A nanobody against a Vulcanisaeta CoA-binding protein

The surface covered by this nanobody was a largely hydrophobic patch on a CoA-binding protein from Vulcanisaeta. Helices and strands supplied leucine, isoleucine and phenylalanine side chains, with lysines and loop backbone close by.

Target sequence: MDPKLEVLFNPGTVALIGATLREGSVGAVITRTLLEKFKGEVYLVNPSYNELLGRKVYKSVLDVPGNVDLAIIVTPAPTVPRIMRECAMKGVRVAIIISGGFSETGGIWR

Starting binder sequence: QVQLQESGGGLVQPGGSLRLSCAASGTDSPPLIMGWYRQAPGKERELVASIFLDIILSYAESVEGRFTISRDNVKNTLYLQMNSLKPEDTAMYYCRDAEEGSWGQGTQVTVSS

Nothing was tested at the bench, so all structures and effects on binding were computed predictions. Residues are numbered sequentially along each chain, without an antibody numbering scheme.

At the start, target F9 lay against binder I33, Y37, L47, S50, R96 and A98, drawn from the framework and all three binding loops (CDRs). CDR2 reached the target's strands, CDR1 met target K37 and F38, and CDR3 met target K39. Each candidate was made from the best design so far, called the parent sequence.

Following F52->L + L57->Y in CDR2, the complex was predicted to be far less stable. Binder F52 had rested against target L34, L70 and I72, whereas binder L57 had no lasting contact. The candidate could not be placed reliably on the target. Loss of the aromatic ring was a plausible cause, although the substitutions were not separated. The parent sequence stayed.

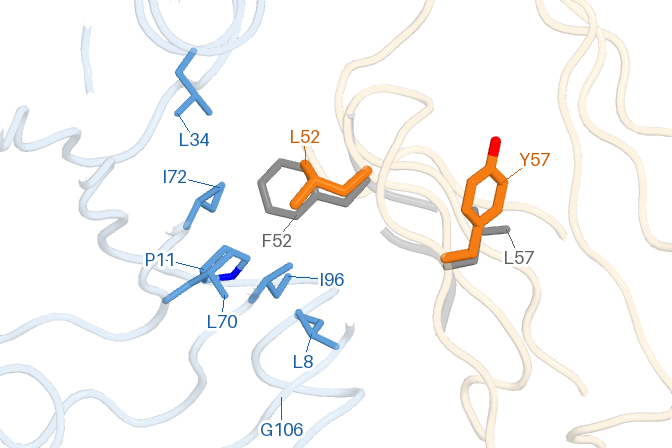
F52->L + L57->Y near target L34, L70 and I72, with old side chains gray, new ones orange and target residues blue. Only one of the repeated predictions is pictured each time, with dashes for its possible hydrogen bonds; only those that persist from model to model count as bonds in the text.

The I33->N + E99->Q candidate was predicted to bind more tightly than the parent sequence, and replaced it. In CDR1, I33 had simply leaned on target F9, while N33 hydrogen-bonded to its backbone, something a hydrocarbon side chain cannot do. In CDR3, Q99 kept the glutamate's packing and backbone hydrogen bond at target K39 and added target F38. Binder F52 also exchanged target L34 for P11 and F38. Either amide could have driven the gain.

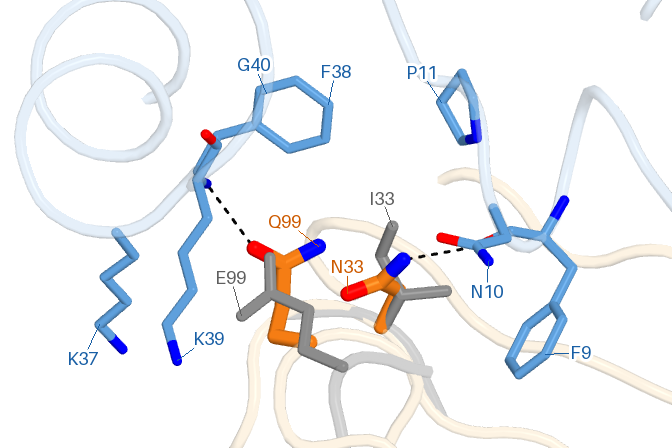
I33->N + E99->Q with target F9, F38 and K39.

Modeling suggested that, upon S50->N + L53->Q, the binder lost much of its affinity. These CDR2 residues had touched target F9 and the helical T33 and L34, respectively. No trustworthy arrangement emerged for the candidate, which was dropped. Burying amides without hydrogen-bond partners is costly, and that may have mattered here.

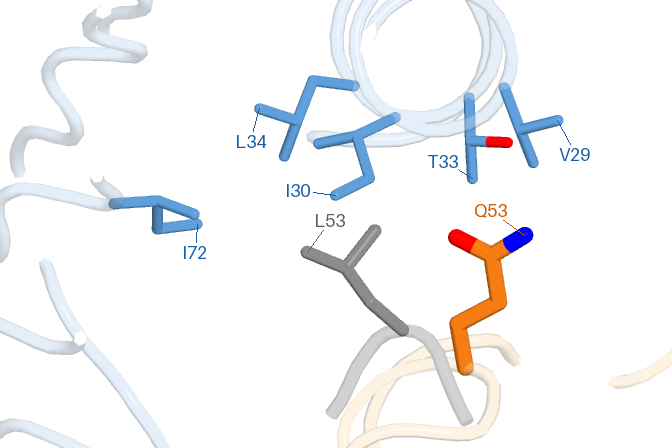
L53->Q, overlaid on the parent pose, near target I30, T33 and L34.

According to the prediction, P30->S + Q99->E bound worse than the parent sequence, and it was not kept. Binder S30 preserved the backbone hydrogen bond that proline had made with target K37. Binder E99 still touched target K39 but lost the bond to its backbone and the contact with target F38, making position 99 the likelier source of the loss.

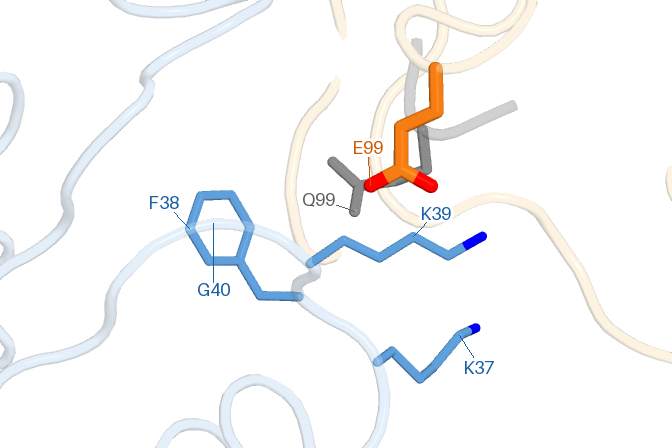
Q99->E beside target K37, F38 and K39.

The model suggested that Q99->V hindered recognition of the target. Valine still lay against target K39, but it was shorter than glutamine, missed target F38 and had no side-chain group for hydrogen bonding. Neighboring binder E100 also lost its salt bridge to target K39. Glutamine stayed, apparently useful for both its reach and its polar tip.

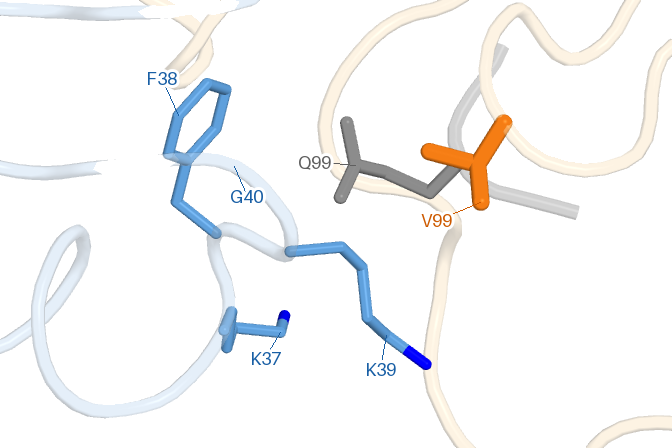
Q99->V beside target F38, K39 and G40.

Following L32->I + N33->K in CDR1, the modeled complex was less stable. Binder I32 retained target K37 and F38 and added T33, while binder K33 still bonded to the backbone of target F9. These local contacts did not explain the decline, though binder F52 lost target P11 and binder A98 lost target N10. Neither substitution was carried forward.

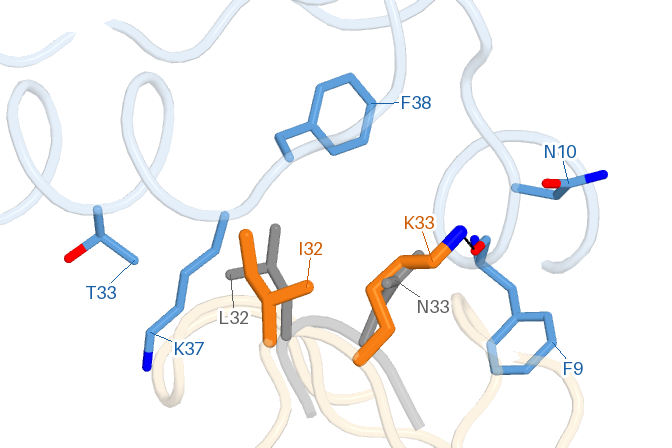
L32->I + N33->K with target F9, T33, K37 and F38.

The S58->V candidate was predicted to bind far less tightly than the parent sequence and was discarded. Serine at this CDR2 position had touched target L8. Valine touched target L5 as well, while binder L47 lost contact with target F9. The branched side chain may have disturbed nearby packing, but the contacts hardly accounted for so large a loss.

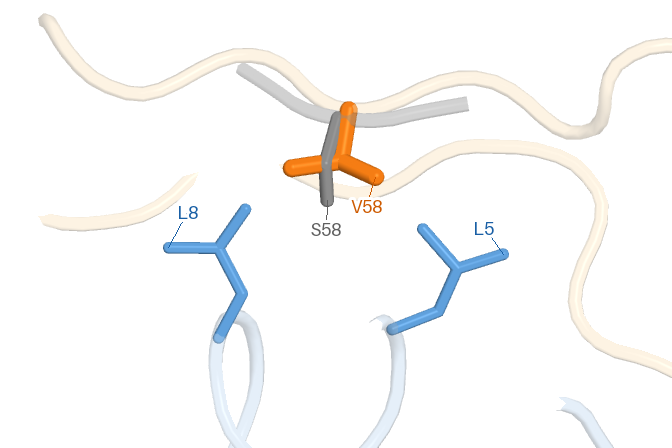
S58->V next to target L5 and L8.

Modeling suggested that Y59->V + Q99->Y cost the binder a great deal of affinity. Binder Y59 had only grazed target L5, while binder Q99 had engaged target F38 and K39. The candidate's placement was too uncertain to read new contacts. A rigid ring may have been a poor replacement for the flexible amide, but either substitution could have been responsible, and both were dropped.

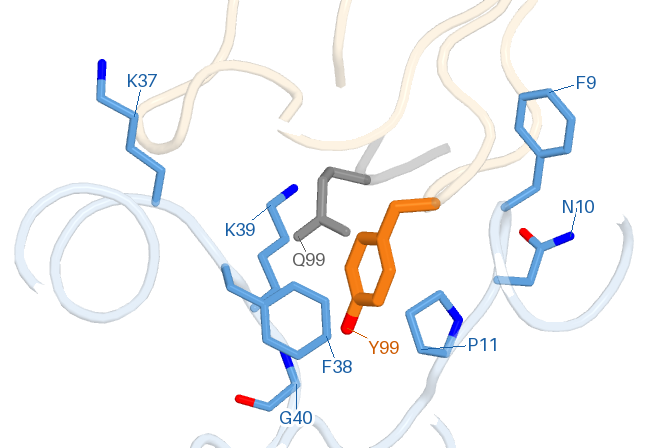
Q99->Y near target N10, F38 and K39.

According to the prediction, P30->S + F52->W bound better, and it became the parent sequence. Binder position 30 kept its backbone bond with target K37. Binder F52 had contacted target P11, V14, F38 and L70. Tryptophan gave up V14, added target L8, I72 and I96, and hydrogen-bonded to the L8 backbone. An indole offers a broad nonpolar face and an NH donor, which probably suited this site, although the pair did not isolate it. Binder Y37 also gained a hydrogen bond to target N10.

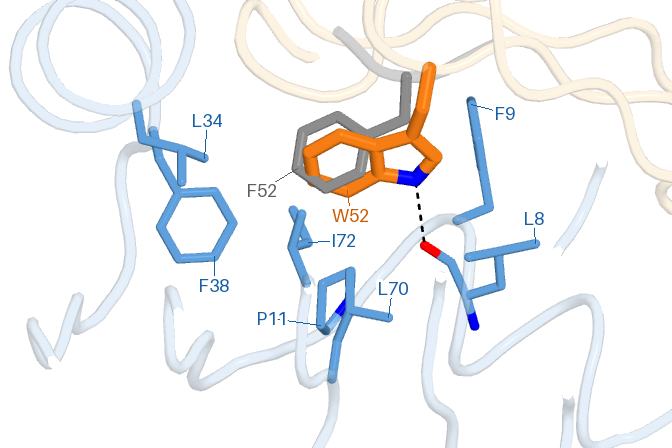
F52->W among target L8, P11, F38, L70 and I72.

The model suggested that S29->N + N33->G severely hindered recognition, so the parent sequence stood. Binder position 29 lost its marginal contact with target K37. Binder N33 had both packed against and hydrogen-bonded to target F9, which glycine scarcely reached. The bonds from binder Y37 to target N10 and binder W52 to target L8 also vanished, suggesting that the asparagine helped seat its neighbors.

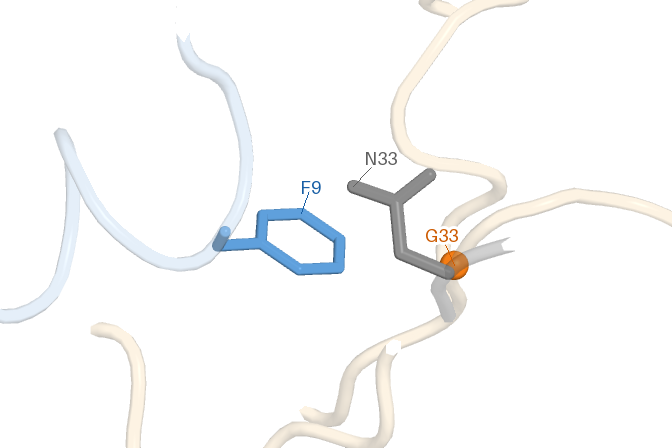
N33->G beside target F9.

Following S30->D + Y59->M, the complex was computed to be much less stable, and the candidate was set aside. Binder S30 had made a backbone bond with target K37, and binder Y59 had brushed target L5. An aspartate near a lysine can look attractive, but no dependable binding geometry emerged, leaving the cause unresolved.

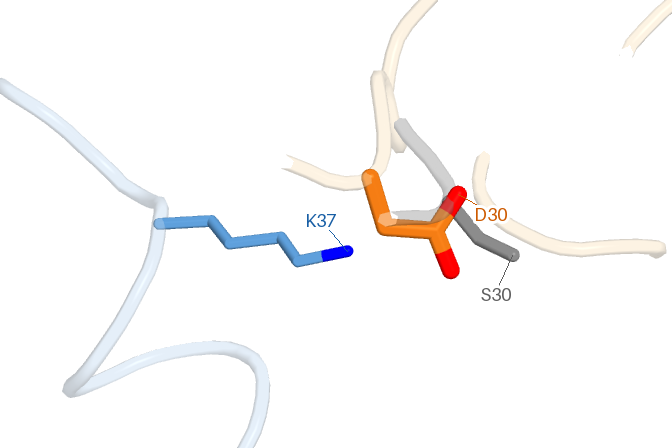
S30->D, overlaid on the parent pose, beside target K37.

The N33->D + S50->F candidate was expected to bind far less tightly than the parent sequence and was rejected. Binder D33 lost the asparagine's hold on target F9, while binder F50 touched target L8 as well as F9. The whole binder shifted, and its S30 and L32 left target K37. The ring may have needed too much room, and a charged aspartate cannot donate a hydrogen bond as asparagine can.

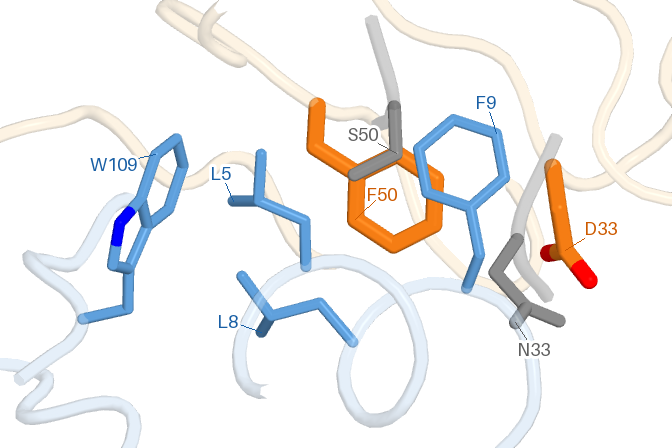
N33->D + S50->F with target L5, L8, F9 and W109.

Modeling suggested that, upon S58->D + Y59->W, affinity fell sharply. Both original CDR2 residues had lightly touched target L5, with the serine also skimming target L8. The candidate had no convincing position on the target, so contacts could not distinguish the effect of added charge from that of added bulk. The parent sequence was retained.

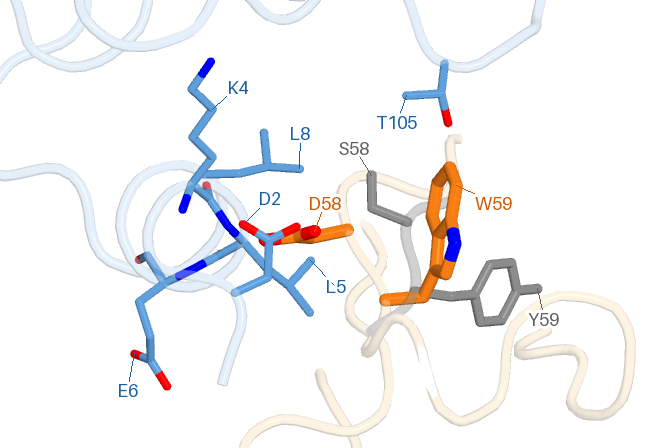
S58->D + Y59->W, overlaid on the parent pose, near target K4, L5 and L8.

According to the prediction, P31->N + Q99->R bound far worse and did not advance. Binder P31 had been at the fringe of target K37, and binder Q99 had met target F38 and the K39 backbone. Neither replacement held a steady contact. The binder moved, and its L32 lost target L34 and F38. Either a looser CDR1 without proline or a positive charge near the target's lysines could have contributed.

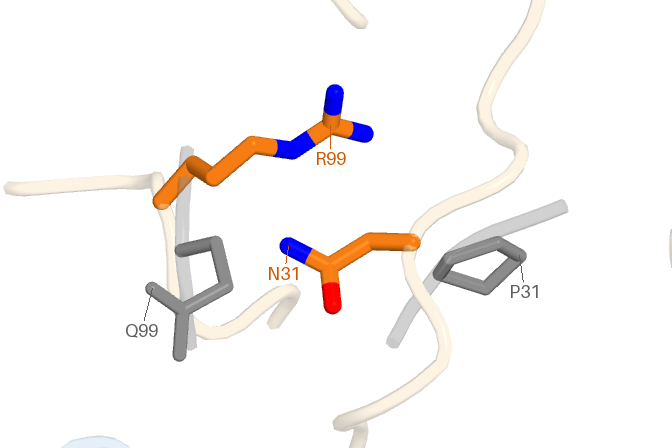
P31->N + Q99->R, with the old binder overlaid on the new pose and no target residue close enough to draw.

The model suggested that L32->S + S50->Y hindered recognition, and the pair was dropped. Binder S32 lost the leucine's packing against target L34, K37 and F38. Binder Y50 kept target F9 and added packing and a backbone hydrogen bond at target L8, but the binder shifted and its N33 left F9. As with phenylalanine at position 50, new contacts there came alongside losses in CDR1.

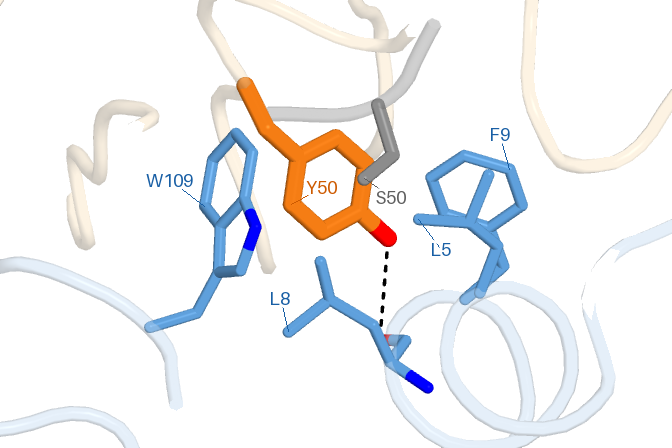
S50->Y near target L8, F9 and W109.

Following S30->L + Y59->R, the predicted complex was far less stable, leaving the parent sequence unchanged. The model could not locate the candidate with confidence, so the fate of the earlier backbone bond with target K37 and faint contact with target L5 was unknown. Binder Y59 had again been replaced in such a candidate, hinting at a role in supporting the binder's own structure.

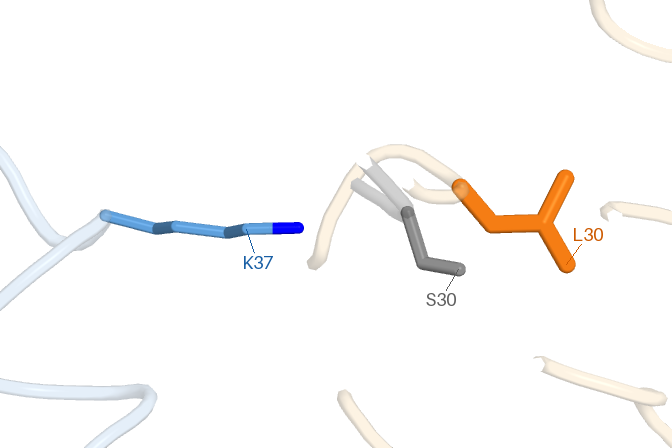
S30->L beside target K37.

The S58->D candidate was predicted to bind more tightly and became the parent sequence. Where serine had only skimmed target L5 and L8, aspartate packed against target L8 and I108 and formed a salt bridge with target R110. Binder I56 gained target G106 and I108 while losing I98. Charge pairing, unavailable to serine or valine, plausibly explained the gain. The result also implicated Y59->W in the earlier loss with this same aspartate.

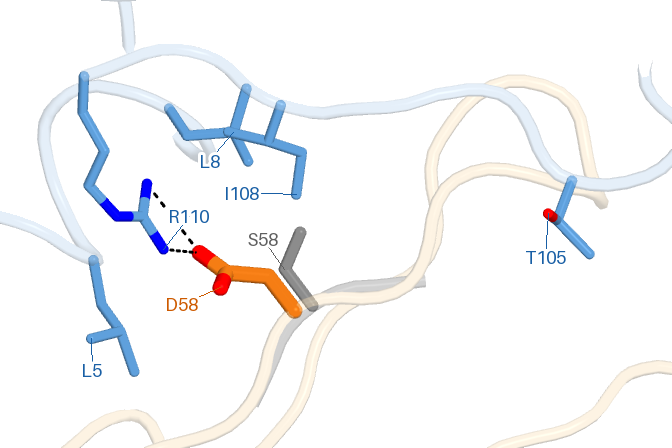
S58->D with target L8, I108 and R110.

Modeling suggested that, upon W52->F, the binder lost much of its affinity. Phenylalanine touched target P11, F38 and L70, but lacked tryptophan's packing against target L8 and I96 and its bond to the L8 backbone. Binder Y37 also lost its bond to target N10. This lone reversal isolated the value of tryptophan, which was kept.

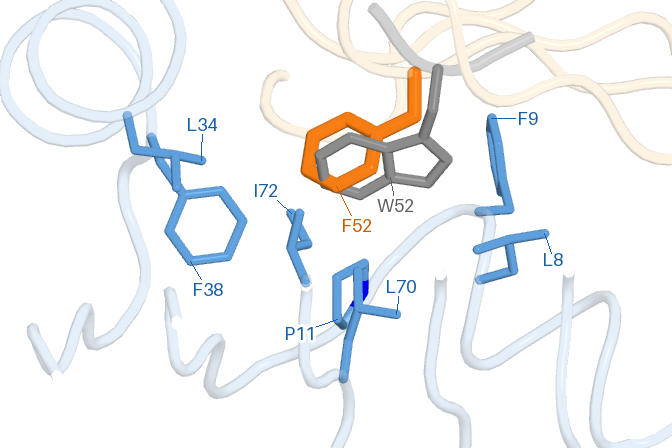
W52->F among target L8, P11, F38 and L70.

The best design overall carried P30->S + I33->N + F52->W + S58->D + E99->Q. It was predicted to bind far better than the starting nanobody, with a confidently modeled interface.

Final binder sequence: QVQLQESGGGLVQPGGSLRLSCAASGTDSSPLNMGWYRQAPGKERELVASIWLDIILDYAESVEGRFTISRDNVKNTLYLQMNSLKPEDTAMYYCRDAQEGSWGQGTQVTVSS

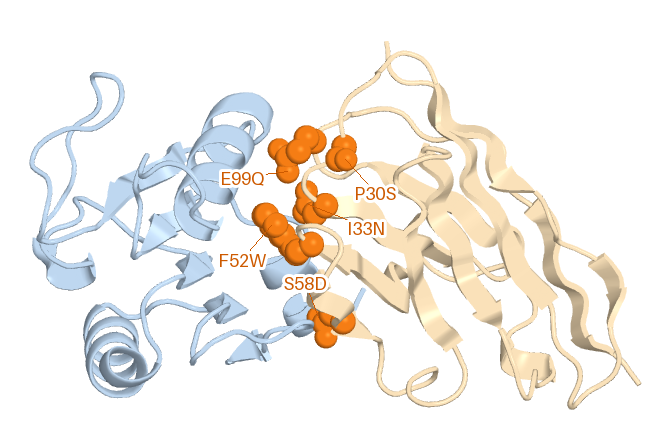
The whole final complex, with the target pale blue, the binder pale orange and side chains that differ from the start as orange spheres.

For this target, the predictions favored hydrophobic packing combined with well-placed polar groups. The clearest preferences, each tested alone, were binder tryptophan at 52 to cover target L8, P11, L70 and I96 and bond to the L8 backbone, aspartate at 58 to pair with target R110, and glutamine at 99 to reach target F38 and the K39 backbone. Paired substitutions supported, less firmly, binder asparagine at 33 against the target F9 backbone, leucine at 32 against target L34, K37 and F38, and a small residue at binder position 50. Binder Y37, L47 and A98 completed the enclosure of target F9 but were never varied, and binder S30 had no demonstrated benefit of its own.

The predictions disfavored a smaller side chain at binder position 52, valine at 58 and every tested replacement of Q99. With the caution due to paired changes, they also argued against bulk at binder position 50, glycine or a charge at 33, and replacing Y59, however little it touched the target.